# Residue replacements in an antibody Fv against a Mahella DUF2922 protein

The starting design was an antibody Fv modelled against a DUF2922 domain-containing protein from Mahella. The structures and binding changes described here all came from computation, not measurement.

Target sequence: MENVLELLFENAAGRAFRITLNDPKPDLTPAQIQSAMALVLSNDIFDLEAGPYTISGANIITTDTTPIELA

Starting design: VH: QVQLQQSGAELVKPGASVKISCKASGYTFTRSFINWVKQRPGKGLEWIGQIIIVIDMENYNGKFKGKATLTADKSSSTAYMQFSSLTSEDSAVYFCARSLLGDDQPLDYWGQGTTLTVSS VL: DIQMTQTTSSLSASLGDRVSISCRASQDVKGELNWYQQKPDGTVKLLIHYASDLHSGVPSRFSGSGFGTDYSLTITNLEQEDIATYFCQQTGSATYTFGAGTKLEIK

Predicted complex (target, then binder):
Amino acid sequence: MENVLELLFENAAGRAFRITLNDPKPDLTPAQIQSAMALVLSNDIFDLEAGPYTISGANIITTDTTPIELA
Amino acid sequence: QVQLQQSGAELVKPGASVKISCKASGYTFTRSFINWVKQRPGKGLEWIGQIIIVIDMENYNGKFKGKATLTADKSSSTAYMQFSSLTSEDSAVYFCARSLLGDDQPLDYWGQGTTLTVSS
Amino acid sequence: DIQMTQTTSSLSASLGDRVSISCRASQDVKGELNWYQQKPDGTVKLLIHYASDLHSGVPSRFSGSGFGTDYSLTITNLEQEDIATYFCQQTGSATYTFGAGTKLEIK
Repeated sequence: MENVLELLFENAAGRAFRITLNDPKPDLTPAQIQSAMALVLSNDIFDLEAGPYTISGANIITTDTTPIELA
Repeated sequence: QVQLQQSGAELVKPGASVKISCKASGYTFTRSFINWVKQRPGKGLEWIGQIIIVIDMENYNGKFKGKATLTADKSSSTAYMQFSSLTSEDSAVYFCARSLLGDDQPLDYWGQGTTLTVSS
Repeated sequence: DIQMTQTTSSLSASLGDRVSISCRASQDVKGELNWYQQKPDGTVKLLIHYASDLHSGVPSRFSGSGFGTDYSLTITNLEQEDIATYFCQQTGSATYTFGAGTKLEIK
């Protein structure tokens, strides 16, 4: 089973920006995620022509693969 | 001018630990990931992982989780990769490479590589 | 993990030739495929981003194409400086993977 944390941002023009993290710590809280995303915004790392970005969401994406044994 | 300058070659014994540095210049360090890539002769290139500088969080290739530890020092614009419990299979050239923050960004600038030799 | 296959490990060509290097992914990477050049001295440079987007400063005789699982790098009007090993890389999954490389030699 694989888990991916997805941090989502967007600007007023609808352009998306995404950061993904493999195998996030199981004890990671929504507050810690919010703080990390706020830090991304506060460091002014986005293209100024596109205007300011805001947080649009965060997701845990879980993938489970069950192998079928074949002869 | 974007530059990634890596520390020099390392010759170490099995079981030791090593820490390779990658100093970035010519751009805003917190606007990037620093990726690490392993190159062994005949084995091609393997992505070890990346560190997301602005939030100080890491993505690892599962094959290297527990083997490599990625860190960064924002004040010196330097990323580090530490290996533990070295074996001869760890002998390789190791690159750091930048990718800009953004979905699916390529490795647009590479360091010169650091040769690691693990020899008894 | 997505496996990247470059079936040709080495390629020999003449100056002025046109060559194509193939890269196949084990599953659809949706165009998230990059090409890199490694010179004999070990120096690595990005050539192509997102299957076909030429990186700044790369000569226009380099081009990329493909979709889904099948991609190629084409070099026209081959020059001596093109002696290198060429790697494809996918970013379509959480773990990035590279092809084994194709070494280009000028005969």

Numbering is sequential along each chain, and antibody residues are marked VH or VL.

CDR-H2 supplied much of the interface. VH Ile52, Met57 and Asn59 lay along the target strand from Ile19 to Asn22, while VH Val54 and Ile55 met the helix carrying Ala36, Leu39, Val40 and Asn43. VH Arg31 reached the target's Asp44 and Ile45, and VH Leu101 sat against Phe17 and Ile45. Salt bridges joined VH Asp103 to target Arg18 and VH Lys65 to target Asp23, and VL Ala94 made a backbone hydrogen bond to target Asn22.

## Lysine in place of VH Phe33

If I had to sum up this replacement's prediction in two words, they'd be much better. Neither side chain touched the target consistently, so the effect may have been indirect. VH Thr30 gained a hydrogen bond to target Asn43, and VH Arg31 traded its earlier contacts for a salt bridge with target Asp44. This mutant became the baseline.

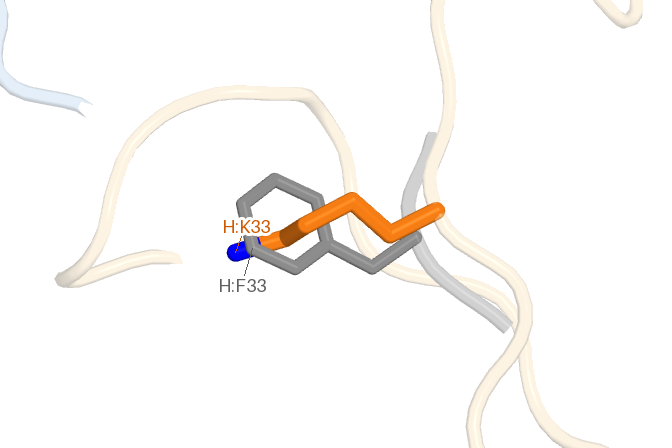
Lysine in place of VH Phe33, with the old side chain gray and the new one orange; target residues, blue in close-ups, were too distant to draw. Dashes in these pictures mark polar contacts in a single prediction; the text goes by what most predictions agree on, which may be fewer bonds.

## Phenylalanine in place of VH Leu107, arginine of VL Lys30, asparagine of VL Asp53

Judged against the baseline, these replacements conferred essentially no change in predicted binding. None of the positions engaged the target before or after, and the baseline stood.

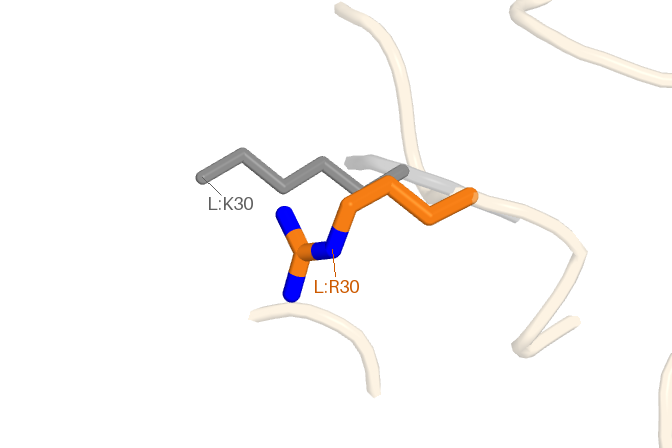
Arginine in place of VL Lys30, with no target residue near enough to draw.

## Lysine in place of VH Arg31, tyrosine of VH Asn59, phenylalanine of VH Asp103

This mutant showed greatly reduced predicted binding and was dropped. VH Lys31 touched target Ile45 but lacked arginine's salt bridge to Asp44. VH Tyr59 lost asparagine's hydrogen bonds to the target backbone at Thr20 and Asn22. VH Phe103 only grazed target Arg18 and Thr20, where aspartate had made a salt bridge and hydrogen bonds. With all three changed together, I couldn't say which loss mattered.

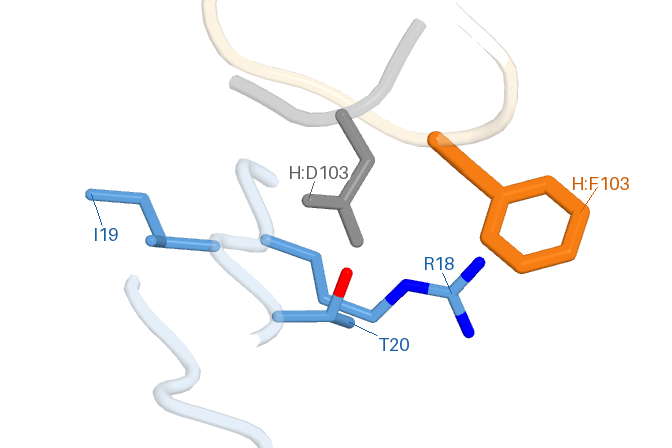
Phenylalanine in place of VH Asp103, beside target Arg18, Ile19 and Thr20.

## Leucine in place of VH Thr30, glutamate of VH Asp103, isoleucine of VH Gln105

In a word, the prediction was better. VH Leu30 rested against target Asn43, where threonine had hydrogen-bonded. VH Glu103 gave up aspartate's whole network with target Arg18 through Thr20, and VH position 105 stayed out of contact. Meanwhile, VH Arg31 left its salt bridge to lie against target Ile45 and bond to its backbone, and VH Ile52 regained target Leu21.

Nonpolar contact may have made up for the lost polar bonds, which are often worth little when exposed to water. All three replacements entered the baseline.

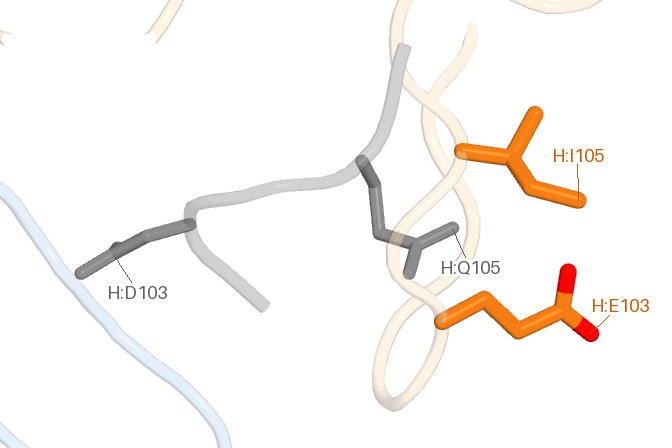
Glutamate in place of VH Asp103 and isoleucine in place of VH Gln105, with the old binder overlaid on the new pose and no target residue in range.

## Lysine in place of VH Leu101, threonine of VL Ser93

Compared with the baseline, this pair conferred sharply diminished predicted binding. VH Leu101 had covered target Phe17 and Ile19; lysine met Phe17 and Val40 instead, and the antibody settled differently. VL Thr93 lost serine's faint contact with target Glu2 and Asn22. I suspected the cost of putting a charge on a hydrophobic patch. Neither replacement was kept.

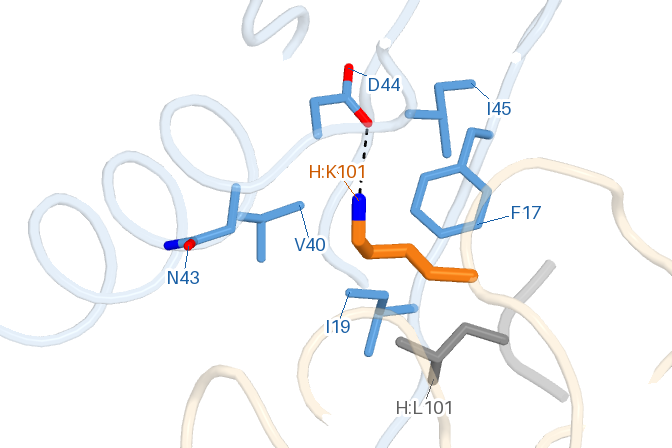
Lysine in place of VH Leu101, with target residues including Phe17, Ile19 and Val40.

## Asparagine in place of VH Arg31, threonine of VH Val54

The mutant showed much weaker modelled binding and was set aside. VH Asn31 still touched target Ile45 but lost the bond to its backbone. VH Thr54 kept valine's contacts with target Val40 and Asn43, though swapping a methyl for a hydroxyl probably suited the nonpolar Val40 less well. Farther off, VL Ala94 lost its backbone hydrogen bond to target Glu2.

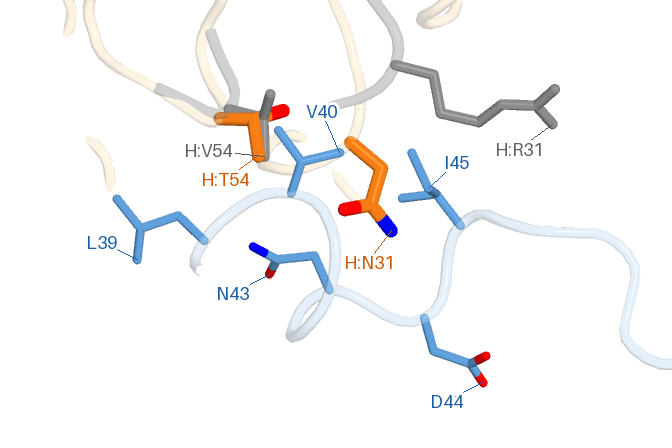
Threonine in place of VH Val54 and asparagine in place of VH Arg31, near target Val40, Asn43 and Ile45.

## Asparagine in place of both VH Leu101 and VL Ser93

My one-word summary of this prediction would be worse. VL Asn93 gained a hydrogen bond to target Glu2, but VH Asn101 only brushed Phe17, Ile19 and Ile45. The new bond apparently did not repay the loss of leucine's hydrophobic contact, and the baseline stayed.

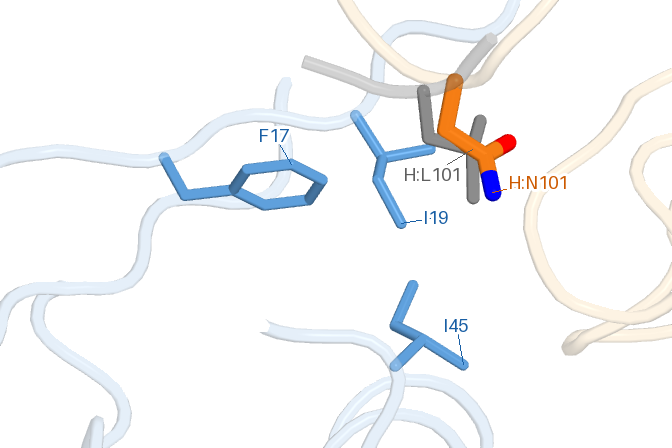
Asparagine in place of VH Leu101, beside target Phe17, Ile19 and Ile45.

## Aspartate in place of VH Glu58, lysine of VH Leu101

Against the baseline, these replacements conferred far poorer predicted binding and were discarded. VH Glu58 had only skimmed target Leu21, whereas VH Leu101 had sat on Phe17 and Ile19. The mutant could not be placed reliably, so there were no new contacts to interpret, though the result echoed the earlier mutant carrying this lysine.

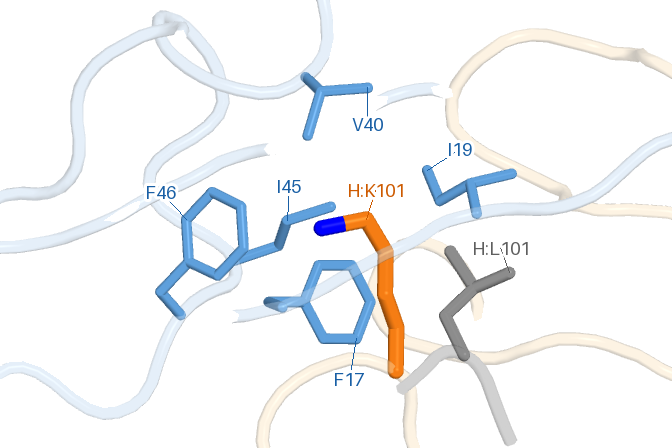
Lysine in place of VH Leu101, with target residues including Phe17, Ile19 and Ile45.

## Valine in place of VH Leu30, lysine of VH Asn59, alanine of VH Gly102

This mutant showed reduced predicted binding and was not kept. VH Val30 still met target Asn43, and VH Ala102 reached Phe46, where glycine had grazed Phe17 and Arg18. VH Lys59 held target Leu21 but lost Asn22, while VL Ala94 lost its Asn22 contact and its bond to Glu2. Loosening around Asn22 seemed a plausible cause.

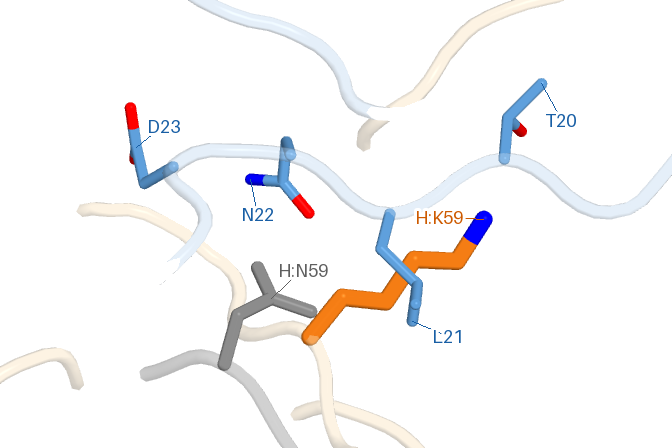
Lysine in place of VH Asn59, beside target Thr20, Leu21, Asn22 and Asp23.

## Arginine in place of VL Lys30

Tried alone, this replacement was predicted to be, in a word, neutral. It preserved the charge at a site where neither side chain engaged the target, and the baseline kept its lysine.

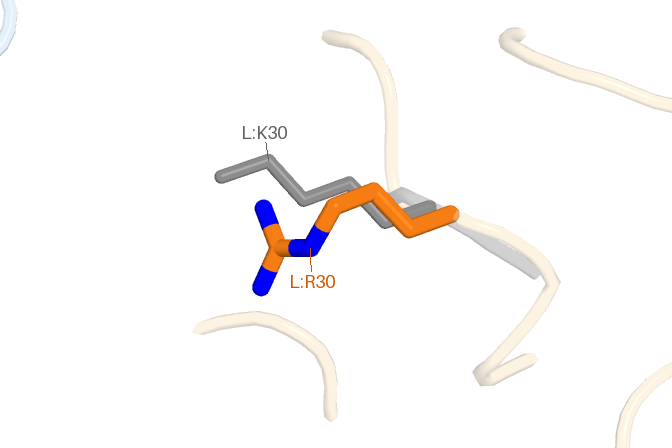
Arginine in place of VL Lys30, too far from the target for its residues to appear.

## Arginine in place of VH Lys33, phenylalanine of VH Leu101

Judged against the baseline, the pair conferred diminished predicted binding. In the baseline, VH Lys33 hydrogen-bonded to the backbone of target Thr20; arginine merely brushed Arg18 and Ile19. VH Phe101 kept target Phe17 and Ile19 and added Ile45, but the antibody moved and VH Ile52 lost Leu21. The larger side chains may have been hard to accommodate, and neither was retained.

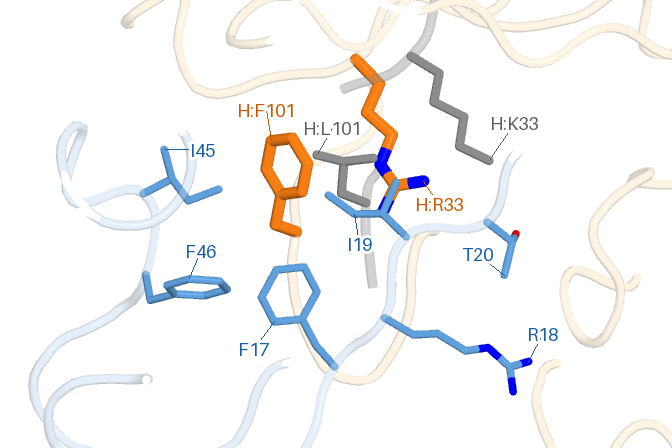
Phenylalanine in place of VH Leu101 and arginine in place of VH Lys33, near target Phe17 through Thr20, Ile45 and Phe46.

## Phenylalanine in place of VH Leu30, glutamate of VH Arg31, leucine of VH Ile52

The mutant showed a large drop in computed binding and was rejected. VH Phe30 added target Ile45 and VH Leu52 added Ile19, but VH Glu31 lost the bond to the Ile45 backbone, and VH Met57 lost Leu21. Reversing a positive charge near target Asp44 may also have hurt.

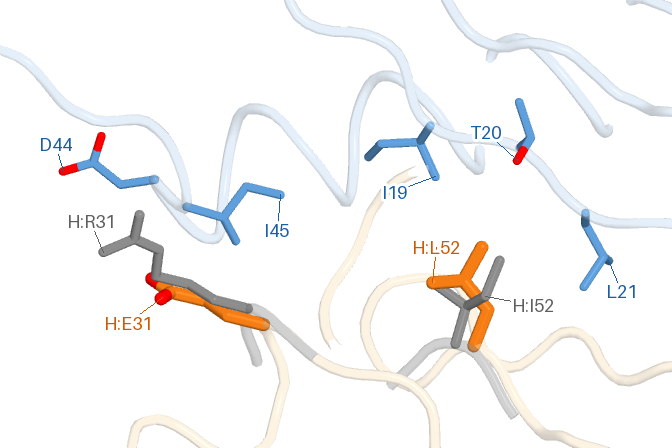
Leucine in place of VH Ile52 and glutamate in place of VH Arg31, near target Ile19, Leu21, Asp44 and Ile45.

## Glutamine in place of VH Ile52, aspartate of VH Leu101, methionine of VH Gly102

Put briefly, the prediction was much worse. VH Gln52 moved from target Leu21 to Ile19, VH Asp101 left Phe17 and Ile19, and both hydrogen-bonded to Thr20. VH Met102 made fuller contact with Phe17 than glycine had. Those gains probably could not offset turning two hydrophobic contact residues polar, and the baseline held.

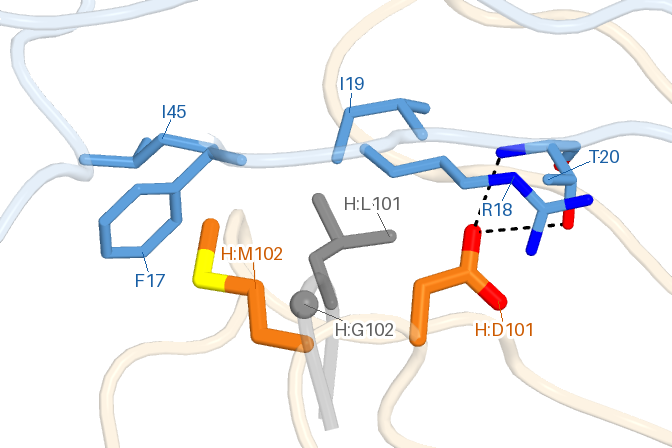
Aspartate in place of VH Leu101 and methionine in place of VH Gly102, near target Phe17 through Thr20 and Ile45.

## Tyrosine in place of VH Lys33

Relative to the baseline, tyrosine conferred no real change in predicted binding. It made the same hydrogen bond to the backbone of target Thr20, while VH Glu103 gained a salt bridge to Arg18 and VL Tyr96 a hydrogen bond to Asn22. That suggested a well-placed donor could serve here without a positive charge. Lysine stayed.

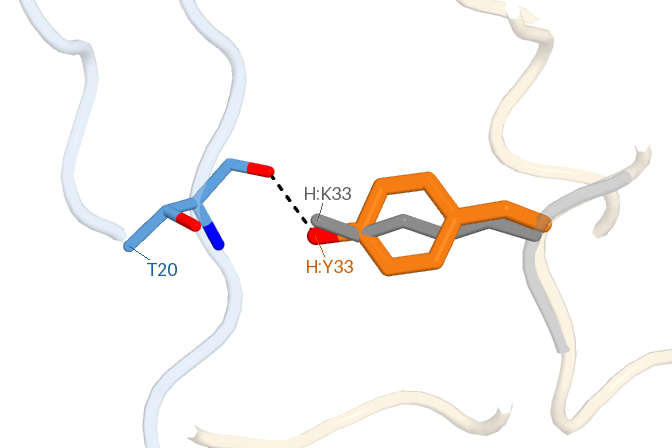
Tyrosine in place of VH Lys33, beside target Thr20.

## Tryptophan in place of VH Arg31, phenylalanine of VH Ile52, leucine of VL Ala94

This mutant showed greatly reduced modelled binding and went no further. VH Trp31 bonded to the target backbone at Asn43 instead of Ile45, and VH Phe52 added Ile19. VL Leu94 touched target Val4, Thr20 and Asn22 but lost the backbone bond to Glu2. Contacts remained plentiful and did not readily explain the drop, though three larger side chains may have strained the fit.

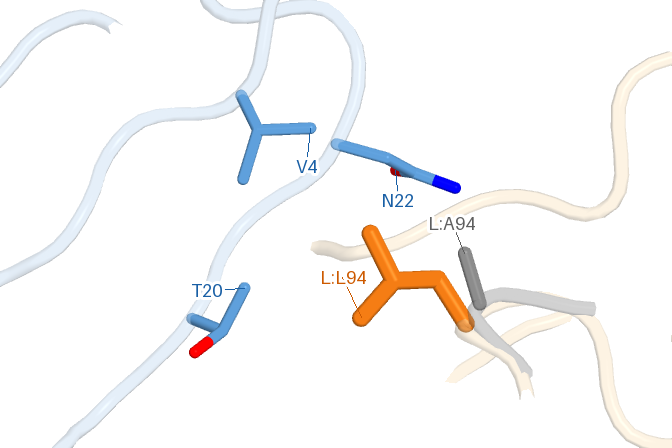
Leucine in place of VL Ala94 near target Val4, Thr20 and Asn22, with the old binder overlaid on the new pose.

## Proline in place of VH Ile53, isoleucine of VH Leu100

If I had to give this prediction one word, it'd be better. Neither position made lasting target contact before or after. VH Lys33 gained a hydrogen bond to the side chain of target Thr20, while VH Arg31 lost its bond to the Ile45 backbone. Proline and beta-branched isoleucine both restrict backbone motion, so either might have steadied its loop. Both joined the baseline.

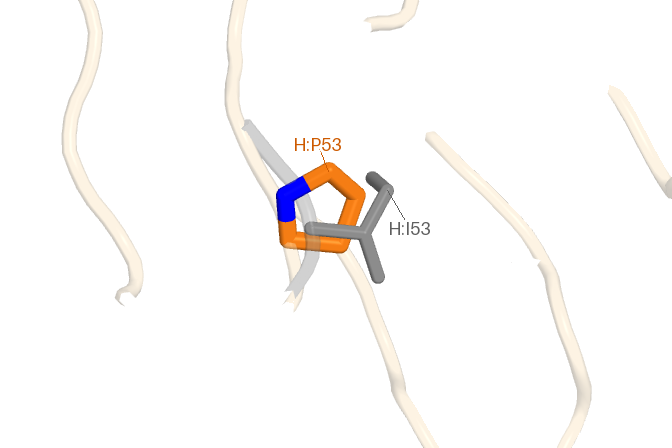
Proline in place of VH Ile53, with no target residue close enough to show.

## Tryptophan in place of VH Leu101

Judged against the new baseline, tryptophan conferred much weaker predicted binding. It kept leucine's contacts with target Phe17 and Ile19 and added Ile45, so lost contact was not the explanation. I inferred that the rigid indole was too bulky to fit the patch comfortably. Leucine remained.

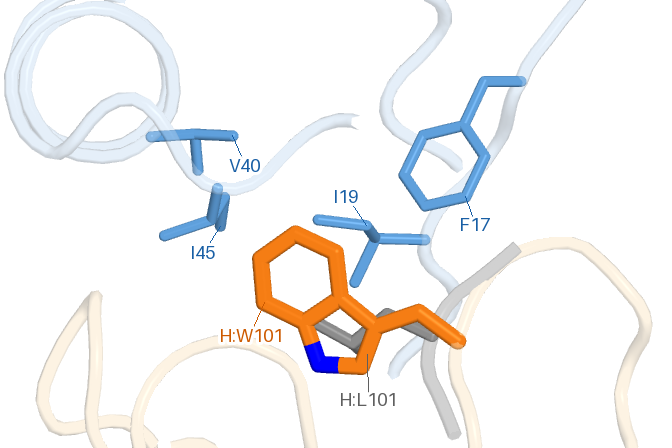
Tryptophan in place of VH Leu101, beside target Phe17, Ile19, Val40 and Ile45.

## Threonine in place of VH Val54, glutamate of VL Ser93

The mutant showed reduced predicted binding and was not adopted. VH Thr54 again brought a hydroxyl into valine's spot against target Val40 and Asn43. VL Glu93 put a negative charge near target Glu2, which serine had only grazed, and VL Ala94 no longer nestled against that residue. Added polarity, repulsion or both could have been responsible.

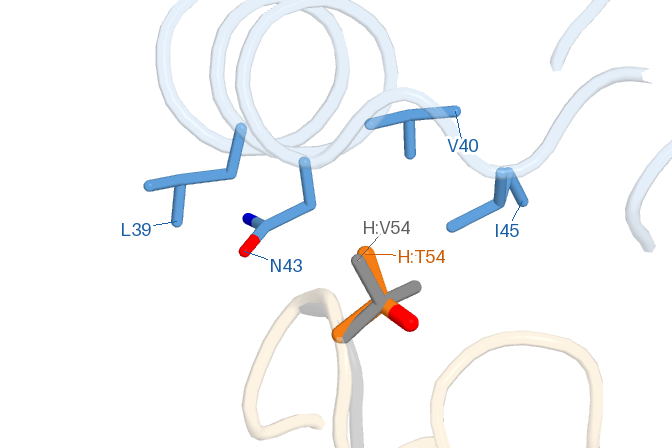
Threonine in place of VH Val54, beside target Leu39, Val40, Asn43 and Ile45.

## The final design and what the target wanted

The best design carried VH Leu30, Lys33, Pro53, Ile100, Glu103 and Ile105, with VL unchanged. It was predicted to bind far better than the start, with a confidently modelled interface.

Final design: VH: QVQLQQSGAELVKPGASVKISCKASGYTFLRSKINWVKQRPGKGLEWIGQIIPVIDMENYNGKFKGKATLTADKSSSTAYMQFSSLTSEDSAVYFCARSILGEDIPLDYWGQGTTLTVSS VL: DIQMTQTTSSLSASLGDRVSISCRASQDVKGELNWYQQKPDGTVKLLIHYASDLHSGVPSRFSGSGFGTDYSLTITNLEQEDIATYFCQQTGSATYTFGAGTKLEIK

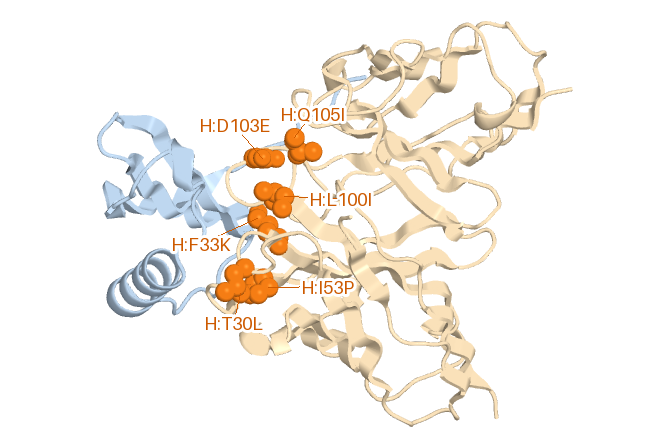
The final complex, with the target pale blue, the antibody pale orange and side chains that differ from the start as orange spheres.

The predictions favored modestly sized hydrophobic side chains over the target's strand and helix: VH Leu101 on Phe17 and Ile19, VH Ile52 and Met57 on Leu21, VH Val54 on Val40, and VH Ile55 on Ala36. Every mutant that replaced VH Leu101 fared worse, whether the newcomer was charged, polar or aromatic, although only tryptophan was tested alone.

Around that core, they favored a hydrogen-bond donor at VH position 33 that could reach target Thr20, with lysine and tyrosine about equal. The best design also kept VH Asn59 bonded to the Asn22 backbone, VH Leu30 against Asn43, VH Arg31 against Ile45, and the small VL Ala94 bonded through its backbone to Glu2. Loop positions without direct contact were worth exploring too, as the VH Pro53 and Ile100 pair showed.

The things to avoid, inferred mostly from combined replacements, were polar or bulky groups in the hydrophobic core, loss of VH Arg31 or Asn59, and negative charges near target Glu2 or Asp44. Extra contacts alone were no guarantee of better predicted binding.